# Substitutions in a nanobody designed against a TUDOR domain-containing protein

The target was the hypervirulence associated protein TUDOR domain-containing protein of Dreissena polymorpha.

Target sequence: MTLWAAQARTAKFVGRQIRHKWIVDKETKKSKWYIGTVIDVVSGKDGDPQAVHEVLYKGEDNPYEVDGLQRDLDEGSLKFVDI

Starting nanobody, numbered sequentially along the chain: EVQLVESGGGLVQPGGSLRLSCTTSTSLFSFDILGWYRQAPGKQRELVASIDTDDTTNYADSMKGRFTISRDNARNTVFLEMNNLTTEDTAVYYCNAKELILESVYLLYWGQGTQVTVSS

Computed backbone of the complex, before any changes:
């Protein structure tokens, strides 16, 4: 409990590049990985598990408001692009 | 494609009032949430006010009672009426529109911003 909760509160996303898995076809449940940059917070503070972020995905002109980045990281449907 | 154009910013004395306008290039009913954000230099962008398709409004706690969001669907225009302004209200004010794509994911549209400066 406490280790998981502490780990969930330590990740900061603003300025980071991510790979993020999205369902792209609700009928077939197919998913795809997208590369994006977390460019800002919309609500809350970066590093807060309840924060809502602004993400600009590669090839898109407009950003998306996305919640649950920490949850997605913990579940493996979001990964940082580290090299 | 979608364009949001703010107007009505400017210089105002403390205690004064301004009305901001945001005209969209498409029907306001194309969006699920319309709103205003502001950003002062060196600060995080913050919500000022939002309005949904049912005319339910939300205000940041510090703006309640002084600011009013409204819209004119016939003119594709969203308004922010700002009263009792103080120097802490000095910021660039951005019009924002959100289109729901998934259950909790919105596509965002931003205007270029209009400067509001409160100075004596």
């Amino acid at each position: 409990m406490t280790l998981w909760a502490a780990q969930a509160r330590t990740a900061k996303f603003v300025g980071r590049q991510i790979r993020h898995k999205w369902i792209v076809d609700k009928e077939t449940k197919k998913s795809k990985w997208y590369i994006g940059t977390v460019i800002d917070v919309v609500s809350g503070k970066d590093g807060d598990p309840q924060a809502v972020h602004e993400v600009l995905y590669k090839g898109e002109d407009n950003p998306y408001e996305v919640d649950g980045l920490q949850r997605d990281l913990d579940e493996g449907s979001l990964k940082f692009v580290d090299i | 494609e979608v364009q949001l154009v703010e107007s009505g910013g400017g210089l105002v004395q403390p205690g004064g009032s301004l009305r901001l306008s945001c005209t969209t290039s498409t029907s306001l009913f194309s969006f699920d949430i319309l709103g205003w954000y502001r950003q002062a230099p060196g600060k995080q962008r913050e919500l000022v006010a939002s309005i949904d398709t049912d005319d339910t409004t939300n205000y940041a706690d510090s703006m309640k009672g002084r600011f009013t969001i409204s819209r004119d669907n016939a003119r594709n225009t969203v308004f922010l009426e700002m009263n009792n302004l103080t120097t802490e209200d000095t910021a660039v004010y951005y019009c924002n529109a959100k289109e729901l794509i998934l259950e909790s994911v919105y596509l965002l549209y931003w205007g270029q911003g209009t400067q509001v400066t409160v100075s004596s």

All structures and binding outcomes were computed predictions, and none was checked by experiment.

Mutant 1. With L107P and L108Y in CDR3, binding was predicted to weaken greatly. Binder Leu107 had rested against target Asn62 and Tyr64. Binder Leu108 had contacted target Glu54, Pro63, Tyr64 and Glu65, with backbone hydrogen bonds to Asn62 and Pro63. The mutant could not be placed reliably, perhaps because proline distorted this backbone or tyrosine crowded the site.

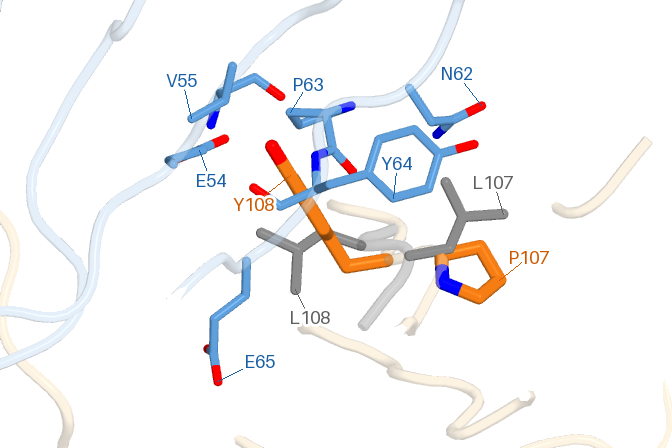
L108Y and L107P overlaid on the earlier pose near target Asn62 to Glu65, with old side chains gray, new ones orange and target residues blue. Only one of the repeated predictions is pictured each time, with dashes for its possible hydrogen bonds; the text goes by what most predictions agree on, which may be fewer bonds.

Mutant 2. The CDR3 substitutions I101Y, L102I and Y106N made modelled binding much worse. Binder Ile101 had grazed target Tyr64, Leu102 had lain against target Trp22, and Tyr106 had held target Glu65 through packing and a backbone hydrogen bond. No dependable pose emerged, and the three effects could not be separated.

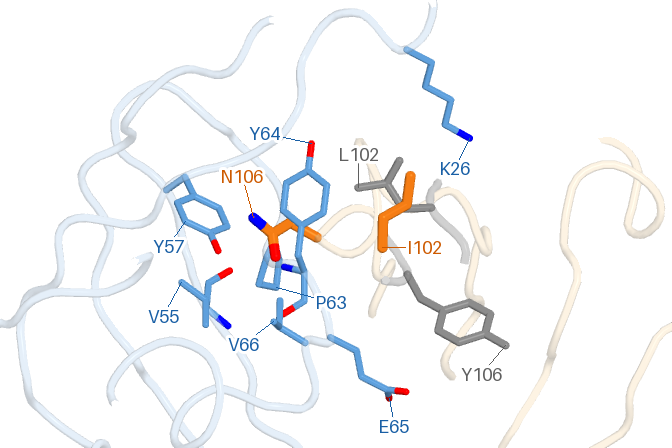
L102I and Y106N overlaid on the earlier pose near target Lys26, Tyr64 and Glu65.

Mutant 3. With E99K and S104G in CDR3, the binder was predicted to be tighter than the running best, and both were carried forward. Binder Ser104 had only brushed target Glu65 and Asp67, whereas glycine formed a backbone-to-backbone hydrogen bond with Asp67, plausibly through its greater conformational freedom. Binder Val105 gained contact with target Val66, while framework Tyr37 lost target Val42. Binder position 99 made no stable contact in either form.

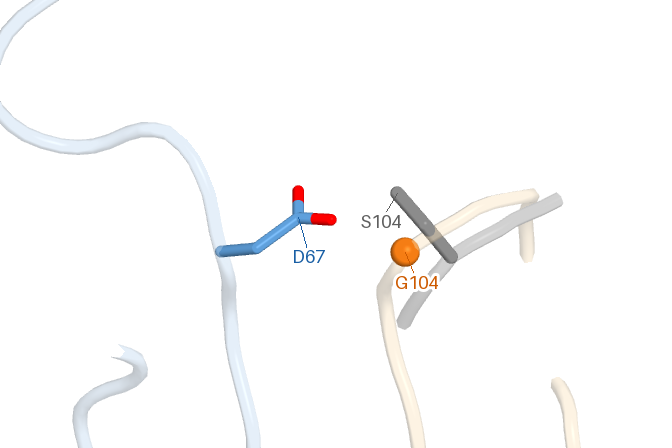
S104G beside target Asp67.

Mutant 4. When T56R and N58E in CDR2 and L102E in CDR3 were applied, predicted binding strengthened, and all three were kept. Binder Glu102 lay against target Trp22 as leucine had, and neither CDR2 position engaged the target steadily. Binder Val105 lost its packing with target Tyr64 and Val66. The contacts did not explain the gain.

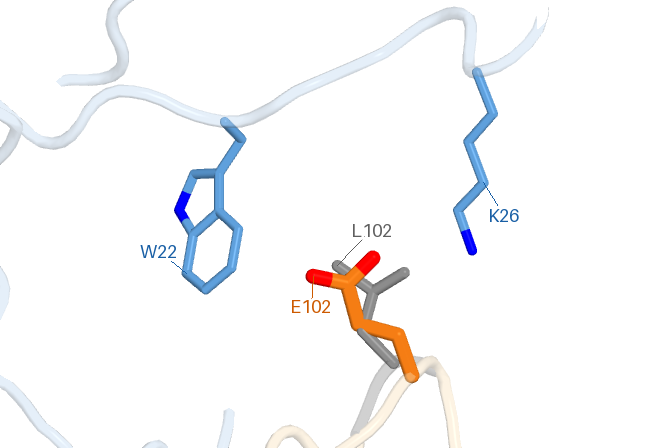
L102E beside target Trp22 and Lys26.

Mutant 5. G104D and Y106E made computed binding far worse. Binder Gly104 and Tyr106 had hydrogen-bonded to the backbones of target Asp67 and Glu65, respectively, and the mutant had no reliable pose. Placing two new carboxylates beside these acidic residues may have caused repulsion.

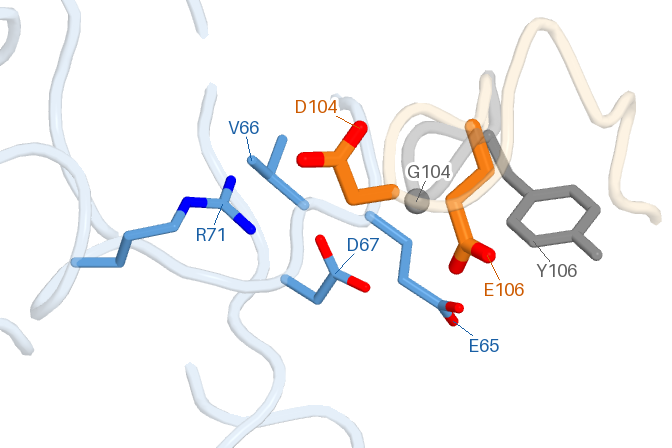
Y106E and G104D overlaid on the earlier pose near target Glu65, Val66 and Asp67.

Mutant 6. With L107Y and L108W, the binder was expected to be much looser than the running best. The two leucines had covered target Asn62 to Glu65, and no credible complex was obtained with their replacements. The aromatic rings were probably too bulky where the two backbones ran close together.

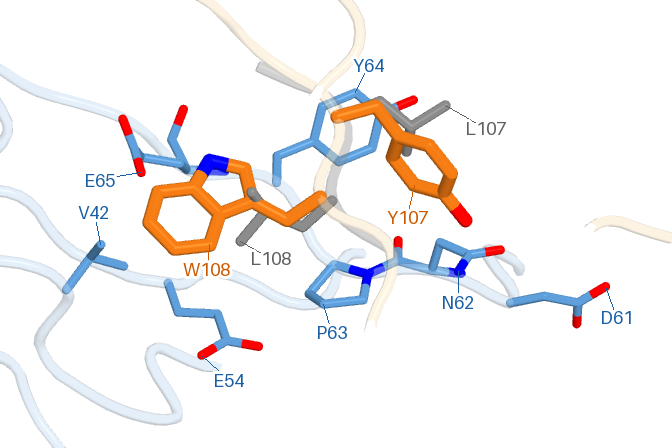
L108W and L107Y overlaid on the earlier pose near target Glu54, Asn62 and Tyr64.

Mutant 7. When K98A, L108R and Y109N were introduced into CDR3, predicted binding fell sharply and the pose became uncertain. Binder Lys98 had formed a salt bridge with target Glu65, which alanine could not supply. The mutant also gave up the extensively packed Leu108 and the Tyr109 side chain that had met target Asn62, so no single cause could be assigned.

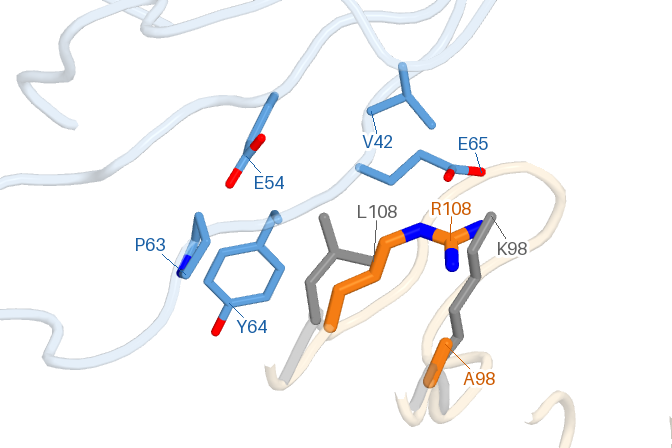
L108R and K98A overlaid on the earlier pose near target Glu54, Pro63 and Glu65.

Mutant 8. G104H and L107T made the nanobody bind worse in the model. Binder His104 only skimmed target Glu65 to Asp67, without glycine's hydrogen bond. The smaller, more polar Thr107 kept target Asn62 but lost Tyr64, and binder Leu108 lost its bond to Asn62. Binder Glu102 exchanged target Trp22 for a salt bridge with Lys26, which apparently did not compensate.

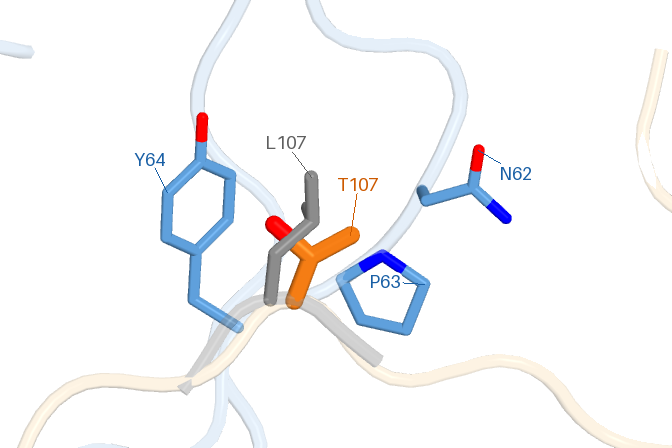
L107T beside target Asn62, Pro63 and Tyr64.

Mutant 9. Y106F and Y109T gave a binder predicted to be far looser than the running best. Binder Phe106 preserved both interactions with target Glu65, whereas Thr109 scarcely reached target Asn62. Binder Val105 regained target Tyr64 and Val66. Losing the ring at position 109 may have mattered, but these modest changes did not account for so large a drop.

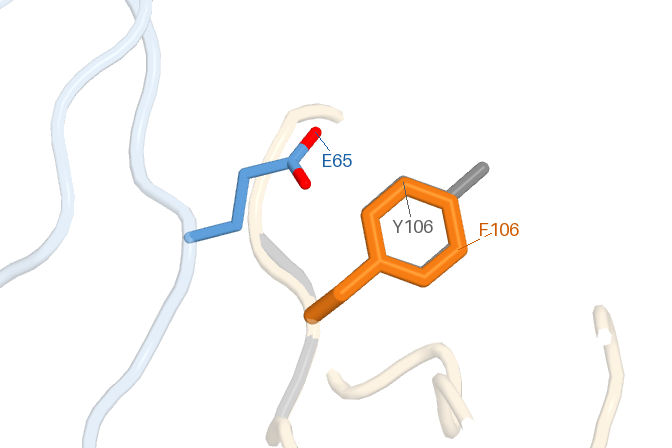
Y106F beside target Glu65.

Mutant 10. With I101V, L107H and Y109F, binding was expected to weaken. Each new side chain kept its predecessor's contacts with target Asn62, Tyr64 or both, and binder Val105 gained target Val66. However, binder Leu108 again lost its backbone hydrogen bond to target Asn62, suggesting that similar packing did not guarantee the same backbone alignment.

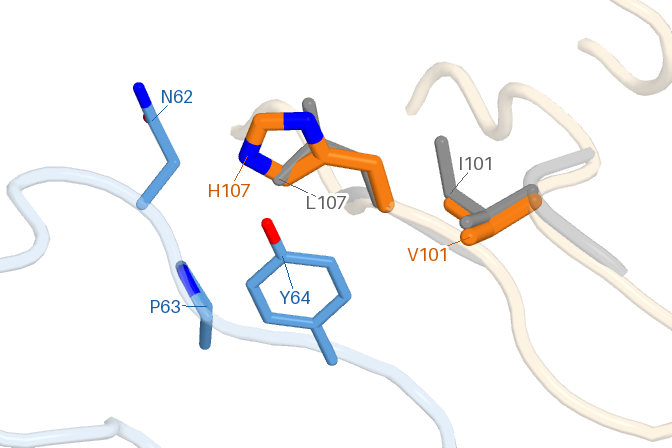
L107H and I101V beside target Asn62, Pro63 and Tyr64.

Mutant 11. G104E, L108A and Y109S made predicted binding much worse, leaving no trustworthy pose. Alanine and serine removed most of the side-chain surface that had met the target around Asn62 and Pro63. Glutamate replaced the flexible glycine and may also have been repelled by target Asp67.

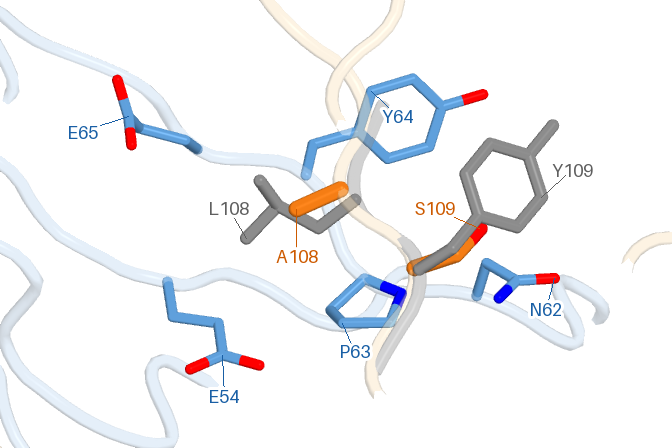
L108A and Y109S overlaid on the earlier pose near target Glu54, Asn62 and Pro63.

Mutant 12. With I101M and L108W, the binder was computed to be far looser than the running best. Binder Ile101 and Leu108 had both leaned on target Tyr64, and the mutant could not be positioned with confidence. As in mutant 6, tryptophan may have overfilled the space that leucine occupied, although methionine could have contributed.

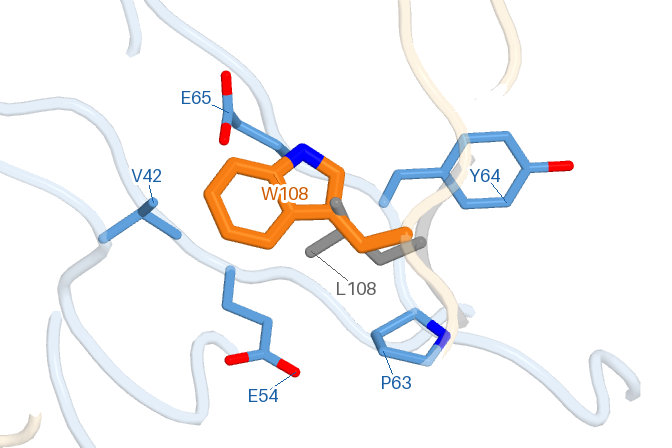
L108W overlaid on the earlier pose near target Val42, Glu54 and Tyr64.

Mutant 13. When K98T and L108Y were applied, modelled binding weakened greatly, and no convincing complex resulted. Threonine lacked the charge and reach that had let lysine pair with target Glu65. Tyrosine presumably fitted poorly where leucine had nestled against target Glu54 and Pro63 to Glu65.

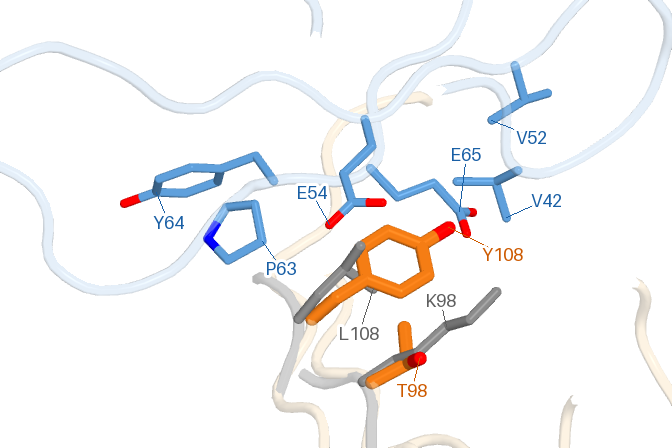
L108Y and K98T overlaid on the earlier pose near target Glu54, Pro63 and Glu65.

Mutant 14. D54G and D55Y in CDR2 made little difference to predicted binding and were not retained. Neither binder position touched the target consistently before or after, which probably explained why removing two charges was tolerated.

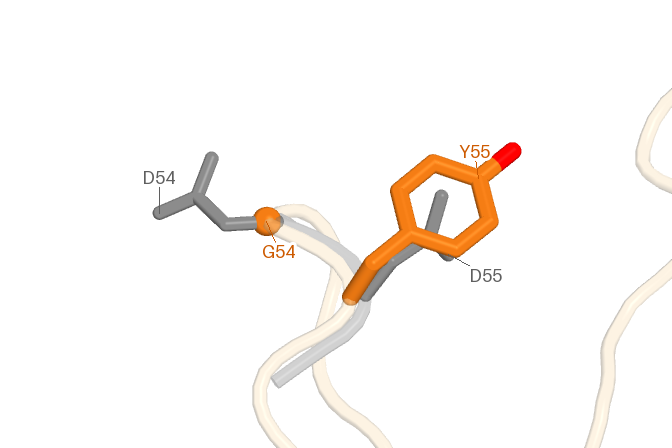
D54G and D55Y, with no target residue near enough to be drawn.

Mutant 15. I101S and E102Q gave a binder predicted to be looser than the running best. Binder Ser101 lost contact with target Tyr64, Gln102 lost target Trp22, and Gly104 no longer bonded to target Asp67. New packing by binder Arg45, Val105 and Trp110, against target Asp40, Tyr64 and Glu54 respectively, did not offset this. The hydrophobic isoleucine may have helped seat the loop.

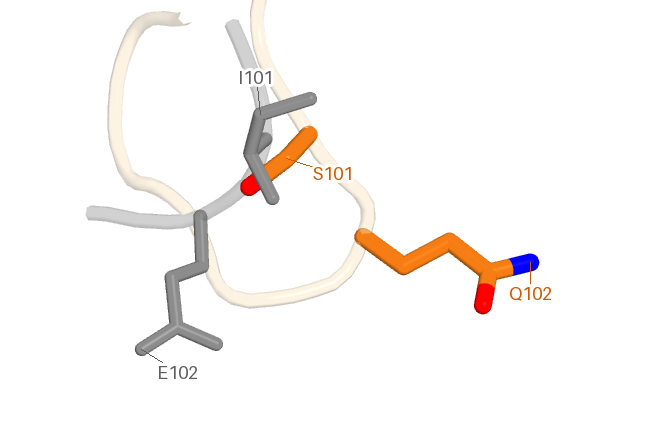
E102Q and I101S, with the old binder overlaid on the new pose and no target residue near enough to be drawn.

Mutant 16. With V105G, Y106L and L108R, binding was predicted to weaken severely. These binder positions had engaged target Trp22, Glu54 and Asn62 to Glu65, but the nanobody now adopted a different pose. Binder Gly105 grazed target Arg19, and Leu106 lay against target Arg19 and Val81. Binder Arg108 bonded to the backbone of target Ile83 but sat near the like charge of Arg19, a probable penalty.

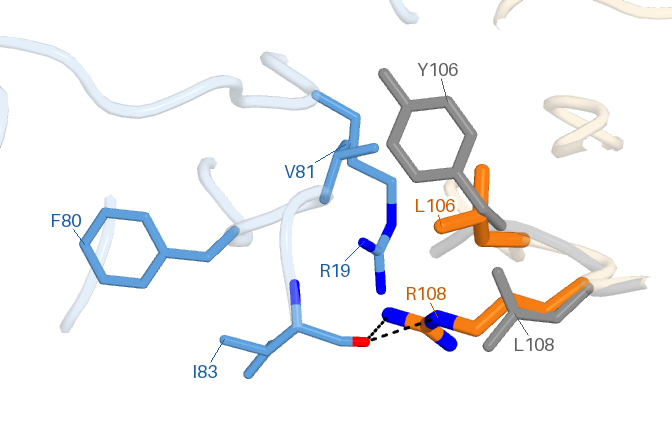
L108R and Y106L near target Arg19, Val81 and Ile83, with the old binder overlaid on the new pose.

Mutant 17. I101L and L107I made computed binding far worse. Both residues still met target Tyr64, and binder Ile107 retained target Asn62. The only contact lost was the hydrogen bond from framework Gln44 to the backbone of target Gly44. Altered side-chain branching may have shifted the binder, but the contacts left the size of the effect unexplained.

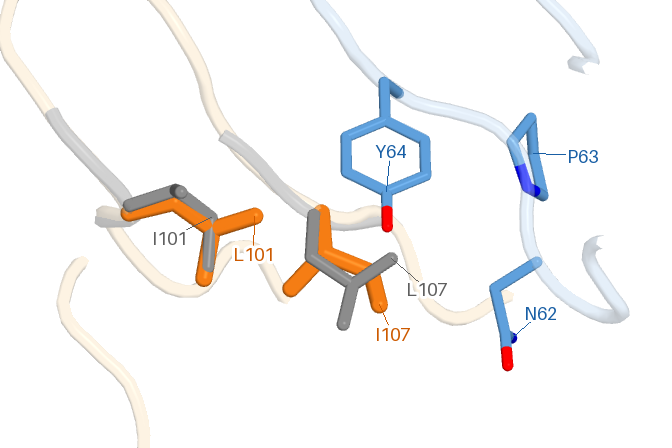
L107I and I101L beside target Asn62, Pro63 and Tyr64.

Mutant 18. With T53P in CDR2 and E102R in CDR3, the binder was predicted to be tighter than the running best, and both were kept. Binder Arg102 stayed against target Trp22 and added a hydrogen bond to the backbone of Ile23, consistent with a long side chain ending in hydrogen-bond donors. Binder Val105 recovered target Tyr64 and Val66. Binder position 53 made no stable contact, so arginine was the likelier contributor, although it was not tested alone.

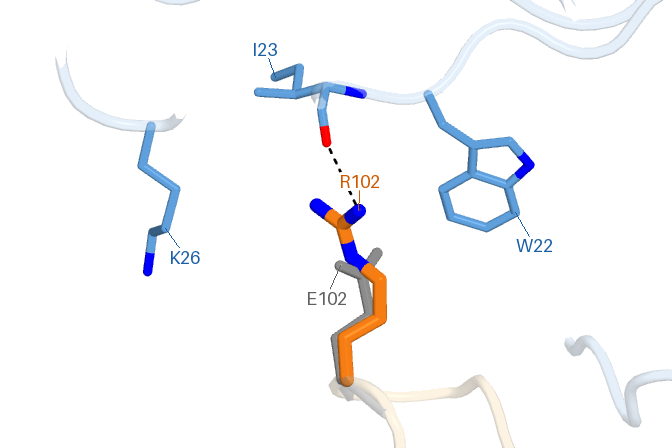
E102R beside target Trp22, Ile23 and Lys26.

Mutant 18 was the best design overall, differing from the start by T53P, T56R, N58E, E99K, L102R and S104G. Its interface was modelled with confidence, and its predicted binding was far better than that of the starting nanobody.

Final sequence: EVQLVESGGGLVQPGGSLRLSCTTSTSLFSFDILGWYRQAPGKQRELVASIDPDDRTEYADSMKGRFTISRDNARNTVFLEMNNLTTEDTAVYYCNAKKLIREGVYLLYWGQGTQVTVSS

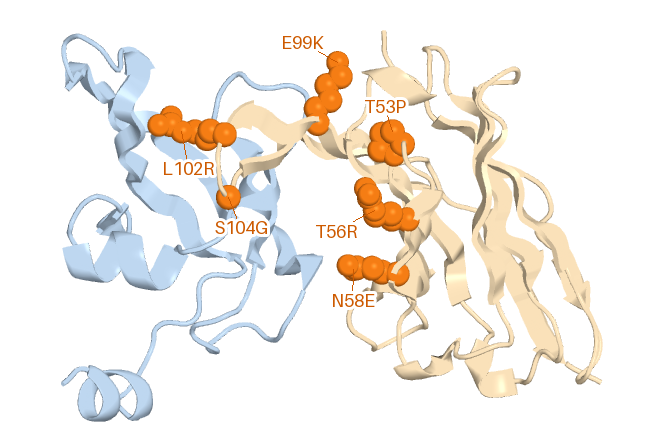
The final complex, with the target pale blue, the binder pale orange and side chains that differ from the start as orange spheres.

The predictions favored a CDR3 running along target Asn62 to Asp67, with the backbones of binder Gly104, Tyr106 and Leu108 bonded to target Asp67, Glu65 and Pro63, respectively. They favored aliphatic binder residues around target Tyr64 (Ile101, Val105, Leu107 and Leu108), tyrosines at 106 and 109, and an arginine at 102 reaching target Trp22 and Ile23. Positive side chains met the acidic surface, with binder Lys98 pairing with target Glu65 and framework Arg45 with target Asp40 and Glu54. Framework Tyr37, Gln44 and Trp110 completed the interface, although no framework position was varied.

The predictions disfavored every mutant that replaced binder Leu107 or Leu108, as well as those with acidic residues facing target Glu65 or Asp67 or a small polar residue at 109. Even exchanging leucine and isoleucine at 101 and 107 was costly. Because substitutions always came in groups, these preferences remained inferences at the level of single positions.